The starting design is a 66-residue minibinder whose two helices lie against strands and loops of its target, a DUF2141 domain-containing protein from Sphingomonadales.

Target sequence: MLRSFLNAAAALSTALLATQAASEDVIVMVSGVEGQKGDVACRLYNSPRNFPFGRGTAGEDRTKRAAGAAACVFRGLAPGNYALVVALLPEGQADITRDFLGRPRQPWGVSNNIRHVMRPPRFHEAAFTLEGGKSLSLTIALAK

Starting binder: QLEQEARTIEQVIKTLEKELGKVLKRIARAGKPTEKDAKRQATLEQFLRLAREALRITLAAIAAAQ

Co-folded model of the target and the binder:
């Protein structure tokens, strides 16, 4: 009466280490967009060069509004320092326009919600830091 | 004020859910979506996903600051 077969199938449980992306996301919640036509345009900068109104961005997103809300998203960003410019732009208009004093003609805002009466914000005033392993959410309010 | 930002995001979510509910009821009455309603549904669903993700991030930041 021999019925003992020891089936030691050692399942080698190799836990595959998930390759963690060295990149994070920034979600931008935008307010101050009620009652106006146009799209929300978000521009991401990673240096003071061209901030806040120039081209040469680290990323751009343009989105419709729904129910008085808007959101931009930037995915897969390397850790570092960034600043955002957000504007409500009419359909077909690619850039903020400014008056002779350099003030934007459209509703706009920047990260950290910095505003000055007599000059545009500088990059370091609007800067935020994206750390490895920590995606960010920001709220930016638009106003003229 | 991470806590105030979380409350603001929660209110945005409630507004988006209410509007999506109106669109879904309109689709259900019609039996199939119009192109306009299908696009609006997709836009609202995308914003809801982003707003919910933003809330999770904000709540995690509040917890980490404890």
């Amino acid at each position: 009466m021999l019925r003992s077969f020891l089936n030691a199938a050692a399942a080698l449980s190799t836990a595959l280490l998930a390759t963690q992306a060295a990149s994070e996301d920034v979600i931008v919640m935008v307010s101050g967009v009620e009652g106006q036509k146009g799209d929300v345009a978000c521009r991401l900068y990673n240096s003071p060069r061209n901030f806040p109104f120039g081209r040469g961005t680290a990323g751009e997103d343009r989105t419709k509004r729904a129910a008085g809300a808007a959101a931009c998203v930037f995915r897969g960003l390397a850790p570092g320092n960034y600043a955002l410019v957000v504007a409500l732009l009419p359909e077909g208009q690619a850039d903020i326009t400014r008056d002779f004093l350099g003030r934007p003609r459209q509703p706009w805002g920047v990260s950290n919600n910095i505003r000055h009466v007599m000059r545009p914000p500088r990059f370091h005033e609007a800067a935020f830091t994206l750390e490895g392993g920590k995606s960010l959410s920001l709220t930016i309010a638009l106003a003229k | 004020q991470l806590e105030q930002e979380a409350r603001t995001i929660e209110q945005v979510i409630k507004t988006l859910e209410k509007e999506l509910g109106k669109v879904l009821k309109r689709i259900a009455r019609a039996g199939k979506p119009t192109e306009k309603d299908a696009k609006r549904q997709a836009t609202l669903e995308q914003f809801l996903r982003l707003a919910r993700e933003a809330l999770r991030i904000t709540l995690a930041a509040i917890a980490a600051a404890q």

Helix 2 makes most of the initial contacts, reaching from the target loop around A66 to the strands carrying I27, M29 and S137. Every structure and binding outcome here is computed, and nothing has been measured. Mutations are always in the binder, and each step is made on, and compared with, the best design so far.

## Step 1: Position 47

Q: Binder F47 rests against target K64, R65, A66, A69 and A70. True or false: F to Y at position 47 would improve predicted binding.

A: False, it is predicted to underperform. Tyrosine hydrogen-bonds to the backbone of target K64 but loses A69. The bond may not repay the cost of taking a hydroxyl out of water.

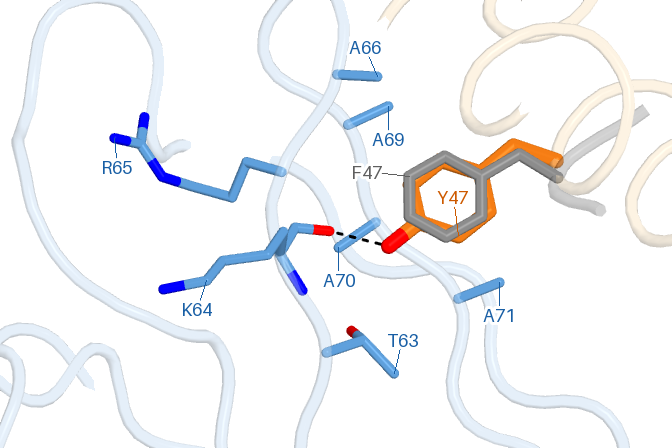
F to Y at position 47, with the old side chain gray, the new one orange, and target residues including K64, A66 and A69 blue. Each close-up shows one of several predicted models, with close polar atoms joined by dashes; the description keeps to bonds found in a majority of the models.

## Step 2: Position 57

Q: Binder I57 lies against target S135, L136 and S137. Would ordering I to T at position 57 give me a better binder?

A: No, a far worse one is predicted. The variant has no reliable placement on the target, so its contacts are unknown. Smaller, more polar threonine probably covers this patch poorly.

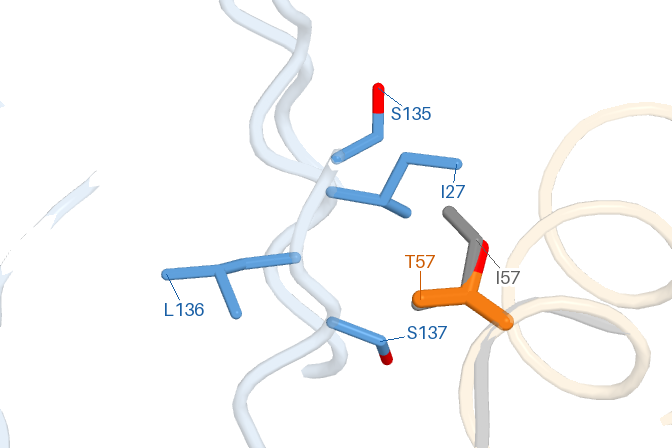
I to T at position 57, laid onto the earlier design's pose beside target I27, S135, L136 and S137.

## Step 3: Position 54

Q: Binder A54 nestles against target I27 and M29. How would binding shift with A to Q at position 54?

A: It is predicted to weaken greatly, and no convincing bound arrangement emerges. Glutamine is probably too large for a space that suits a methyl group.

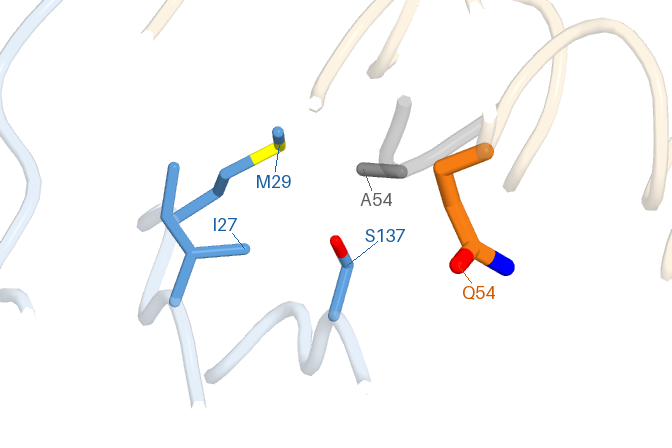
A to Q at position 54, with target I27, M29 and S137.

## Step 4: Position 54

Q: Binder A54 still meets target I27 and M29. True or false: A to H at position 54 would outperform the best design so far.

A: False, predicted binding is far worse. The binder's placement is again uncertain, perhaps because the rigid ring holds helix 2 away from the strands.

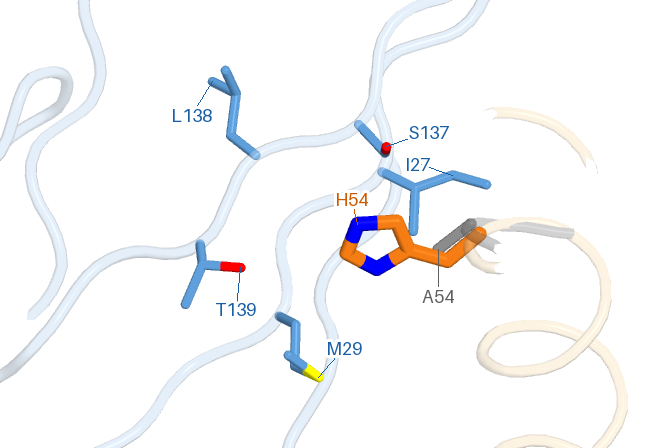
A to H at position 54, near target I27, M29 and S137 to T139.

## Step 5: Position 5

Q: Binder E5, in helix 1, only grazes target T139. Would E to Q at position 5 give me a better binder?

A: Yes, a better one is predicted, and Q5 is carried forward. It hydrogen-bonds to the backbone of target S137 and settles against L138 and T139, although binder L50 loses target V73. An amide can donate a hydrogen bond where a carboxylate cannot, which likely suits this strand.

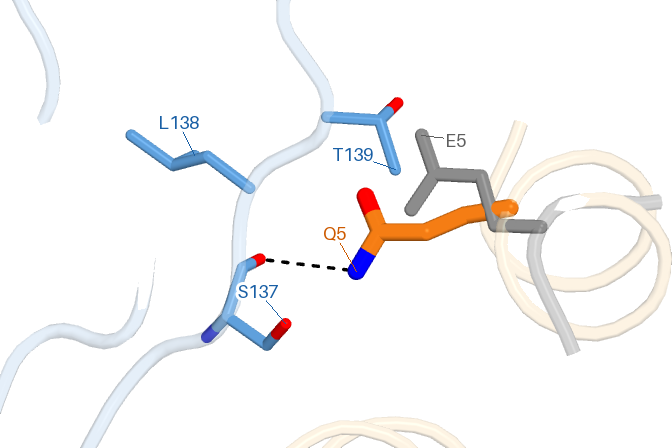
E to Q at position 5, with target S137, L138 and T139.

## Step 6: Position 19

Q: Binder E19, in helix 1, leans on target A67. How would binding shift with E to F at position 19?

A: It is not expected to shift, so E19 stays. Phenylalanine touches the same alanine, and binder L50 regains target V73. The ring apparently finds little extra surface to cover.

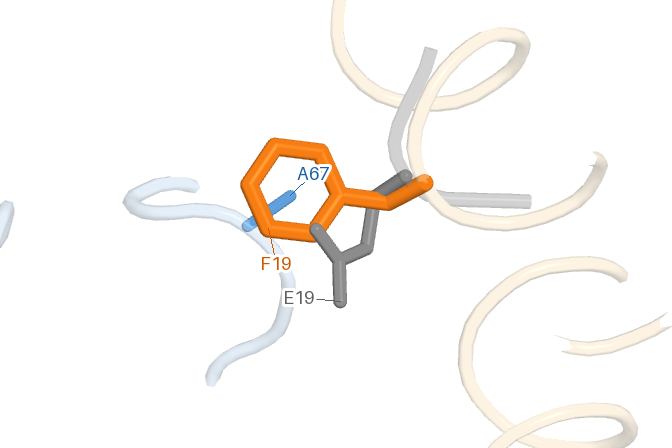
E to F at position 19, beside target A67.

## Step 7: Position 47

Q: With Q5 in place, binder F47 contacts target K64, R65, A66 and A70. True or false: F to Y at position 47 would outperform this design.

A: False, it is predicted to underperform. Tyrosine keeps those contacts and adds hydrogen bonds to target T63 and the K64 backbone. Losing in both backgrounds suggests that this site prefers a purely nonpolar ring.

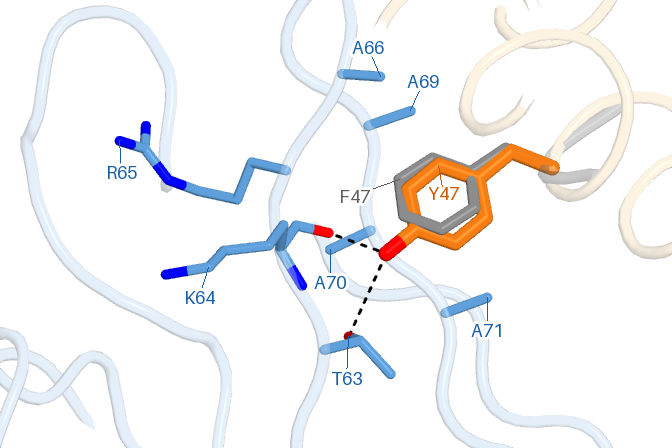
F to Y at position 47, among target residues including T63, K64, R65 and A66.

## Step 8: Position 12

Q: Binder V12, in helix 1, just reaches target M29 and A69. Would ordering V to E at position 12 give me a better binder?

A: No, a worse one is predicted. Glutamate only brushes target A69, and its charge is probably unwelcome beside these nonpolar side chains.

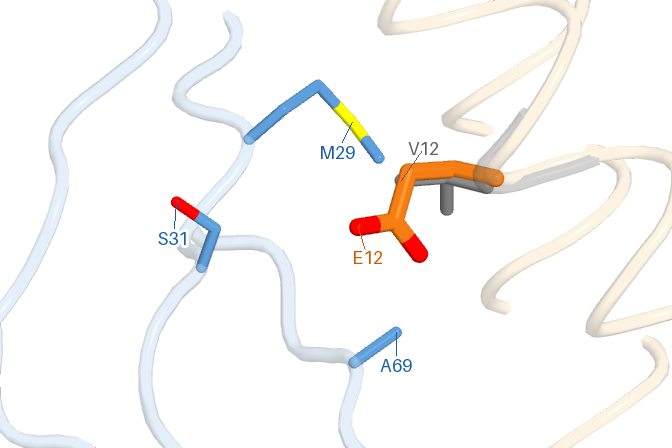
V to E at position 12, with target M29, S31 and A69.

## Step 9: Position 40

Q: Binder R40, in helix 2, makes faint contact with target A67. How would binding shift with R to K at position 40?

A: Predicted binding stays about level, and R40 remains. Lysine makes no lasting contact, while binder L50 picks up target V73. The swap preserves charge and seems to sacrifice little.

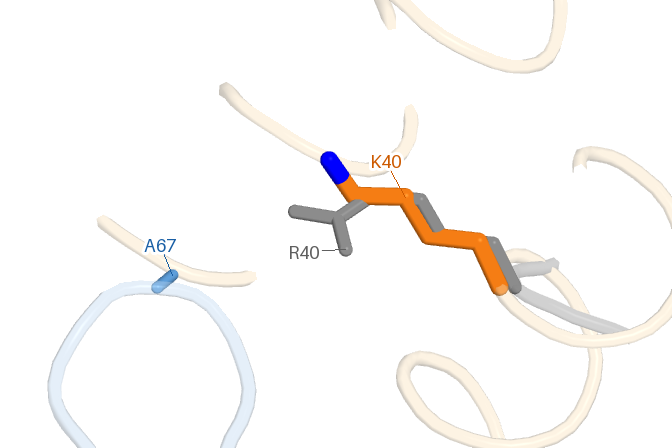
R to K at position 40, near target A67.

## Step 10: Position 57

Q: Binder I57 covers target S135, L136 and S137. True or false: I to Q at position 57 would improve predicted binding.

A: False, it is expected to underperform. Glutamine keeps target S135 and hydrogen-bonds to the backbone and side chain of S137, which also bonds to the backbone of binder A54. Contact with target L136 disappears, and the polar bonds apparently cannot replace isoleucine's packing.

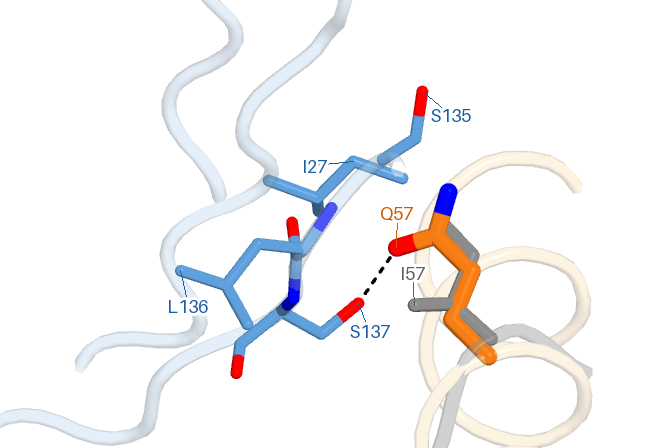
I to Q at position 57, with target I27, S135, L136 and S137.

## Step 11: Position 54

Q: Binder A54 sits on target I27 and M29. Would A to K at position 54 give me a better binder?

A: No, the prediction is far worse, with no trustworthy model of the complex. Lysine likely brings too much length, and a charge as well, to a tight nonpolar spot.

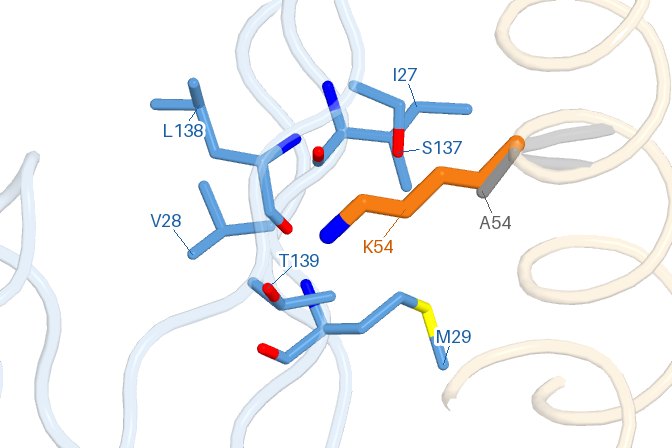
A to K at position 54, laid onto the earlier design's pose near target I27 to M29 and S137 to T139.

## Step 12: Position 9

Q: Binder I9, in helix 1, presses on target M29. How would binding shift with I to K at position 9?

A: It is predicted to weaken. Lysine trades target M29 for a hydrogen bond to S137, and binder Q5 loses its hold on target S137, L138 and T139. The mutation seems both to remove hydrophobic packing and to displace a neighbor.

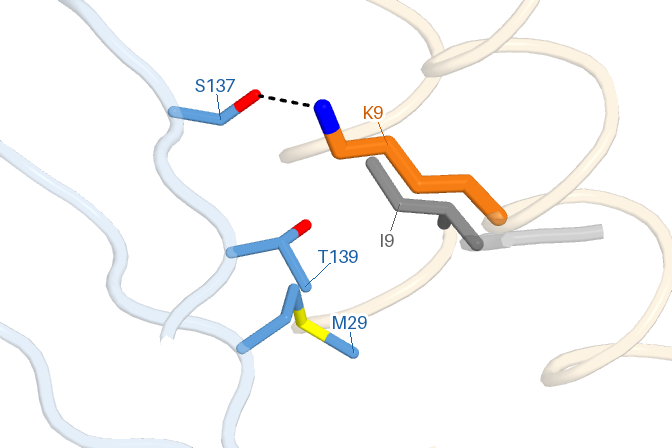
I to K at position 9, with target M29, S137 and T139.

## Step 13: Position 26

Q: Binder R26, in helix 1, has no consistent contact with the target. True or false: R to K at position 26 would outperform the best design so far.

A: False, the two are predicted to tie, so R26 stays. Lysine also leaves the target untouched, though binder L50 regains target V73. This position is probably too distant to matter much.

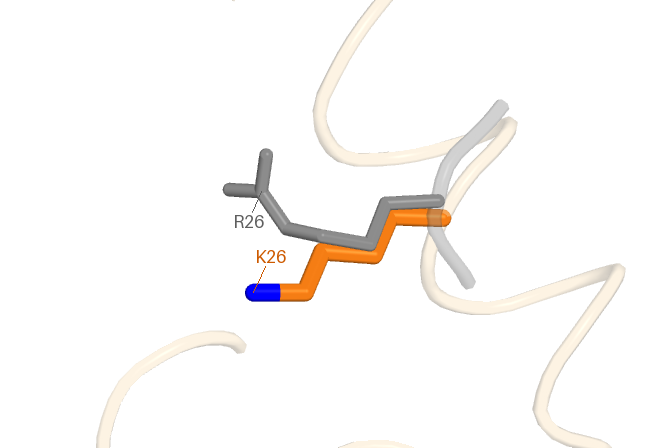
R to K at position 26, with no target residue close enough to draw.

## Step 14: Position 5

Q: Binder Q5 bonds to the backbone of target S137 and lies along L138 and T139. Would ordering Q to V at position 5 give me a better binder?

A: No, a worse one is predicted. Valine merely skims target T139. Binder T58 and the A54 backbone gain hydrogen bonds to target S137, and binder L50 meets target V73, but these apparently do not make up for the missing amide.

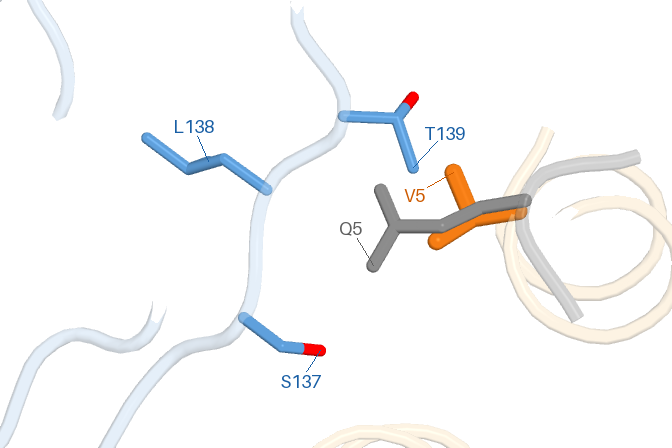
Q to V at position 5, beside target S137, L138 and T139.

## Step 15: Position 12

Q: Binder V12 lightly touches target M29 and A69. How would binding shift with V to M at position 12?

A: It is predicted to strengthen, and M12 is kept alongside Q5. Methionine packs against target M29 and S31, probably because its flexible nonpolar chain spans a gap that valine leaves. Binder Q5 and the A54 backbone also add hydrogen bonds to target S137, and binder F47 reaches target A71.

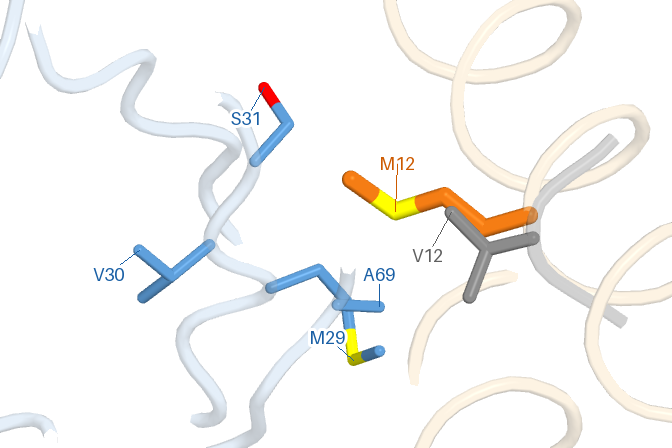
V to M at position 12, with target M29, V30, S31 and A69.

## Step 16: Position 44

Q: Binder L44, in helix 2, rests on target A66. True or false: L to K at position 44 would improve predicted binding.

A: False, it is expected to underperform. Lysine leaves target A66 and scarcely reaches A67, so lost nonpolar packing is the likely cause. Elsewhere, binder I9 and L16 gain contact with target M29 and A69 respectively, while binder L50 loses target A71 and the newly added bonds to target S137 disappear.

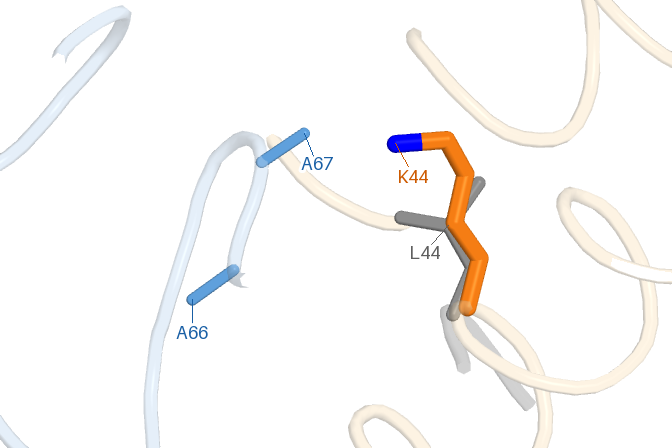
L to K at position 44, near target A66 and A67.

## Step 17: Position 54

Q: Binder A54 touches target I27 and M29, and its backbone bonds to S137. Would A to N at position 54 give me a better binder?

A: No, a worse one is predicted. Asparagine retains target M29 and S137 and hydrogen-bonds to the backbones of I27 and L138, while binder L50 gains target I27. Fitting a larger, polar group here probably costs more than those bonds return.

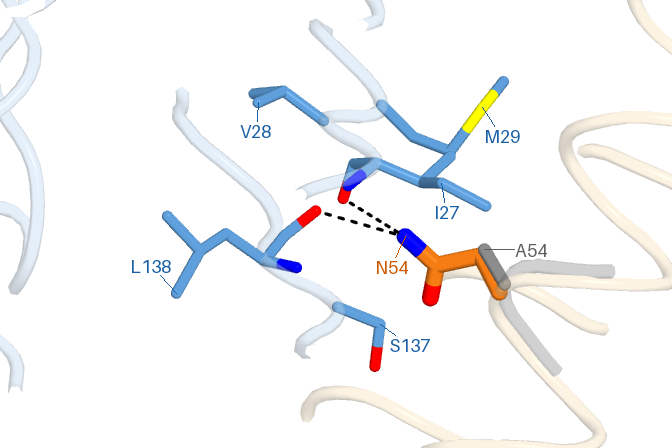
A to N at position 54, with target I27, V28, M29, S137 and L138.

## Step 18: Position 1

Q: Binder Q1, at the tip of the chain, makes no sustained target contact. How would binding shift with Q to S at position 1?

A: No real shift is predicted, and Q1 stays. Serine is equally unengaged, as might be expected outside the interface.

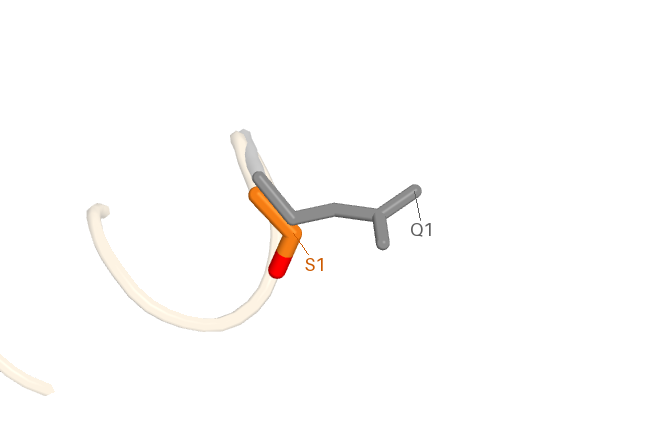
Q to S at position 1, with no target residue near enough to show.

## Step 19: Position 16

Q: Binder L16, in helix 1, only brushes target A66 and A67. True or false: L to N at position 16 would outperform the best design so far.

A: True, it is predicted to bind better, and N16 is kept. Asparagine sits against target A67 and hydrogen-bonds to its backbone. Binder R40 now bonds to the backbone of target R65 and touches A66. Binder I9 moves from target T139 to M29, while binder T15 and F47 lose target A67 and K64 respectively. A short amide likely matches this loop's exposed backbone better than leucine does.

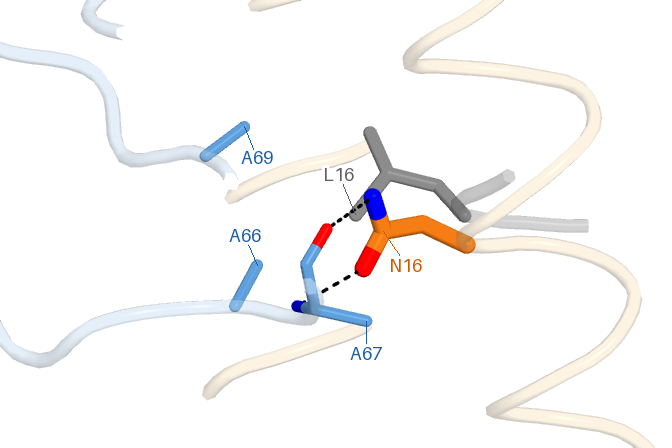
L to N at position 16, with target A66, A67 and A69.

## What this target wants

The best design overall carries E to Q at position 5, V to M at position 12 and L to N at position 16, all in helix 1. It is predicted to bind far better than the start, and its interface is modelled with confidence.

Final binder: QLEQQARTIEQMIKTNEKELGKVLKRIARAGKPTEKDAKRQATLEQFLRLAREALRITLAAIAAAQ

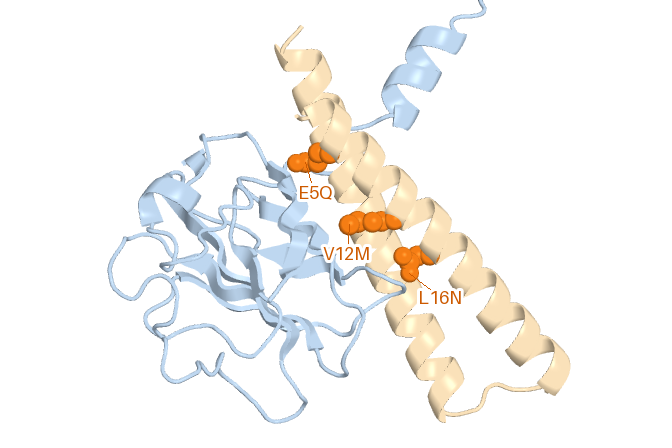
The whole final complex, with the target pale blue, the binder pale orange and the side chains that differ from the start as orange spheres.

The predictions favor a nonpolar face on binder helix 2: leucine at 44 on target A66, phenylalanine at 47 between target M29 and that loop, a small alanine at 54 against target I27 and M29, and isoleucine at 57 over target S135 to S137. Binder L50 also packs against target A71 and V73, and binder E53 forms a salt bridge with target R75 despite the nearby like charge of D25, though no step varies either position.

On helix 1, they favor hydrophobic I9 and M12 around target M29, flanked by the amides Q5 and N16, which bond to the target backbone at S137 and A67. The swaps at binder positions 1, 19, 26 and 40 make little predicted difference, although position 40 is tested only before its arginine engages the loop.

They disfavor larger polar side chains at 54, polar replacements at 57, tyrosine at 47, losing the amide at 5, and charges at 9, 12 or 44. Extra hydrogen bonds appear to help where the old side chain makes little contact, but not where they come in place of a well-packed nonpolar residue.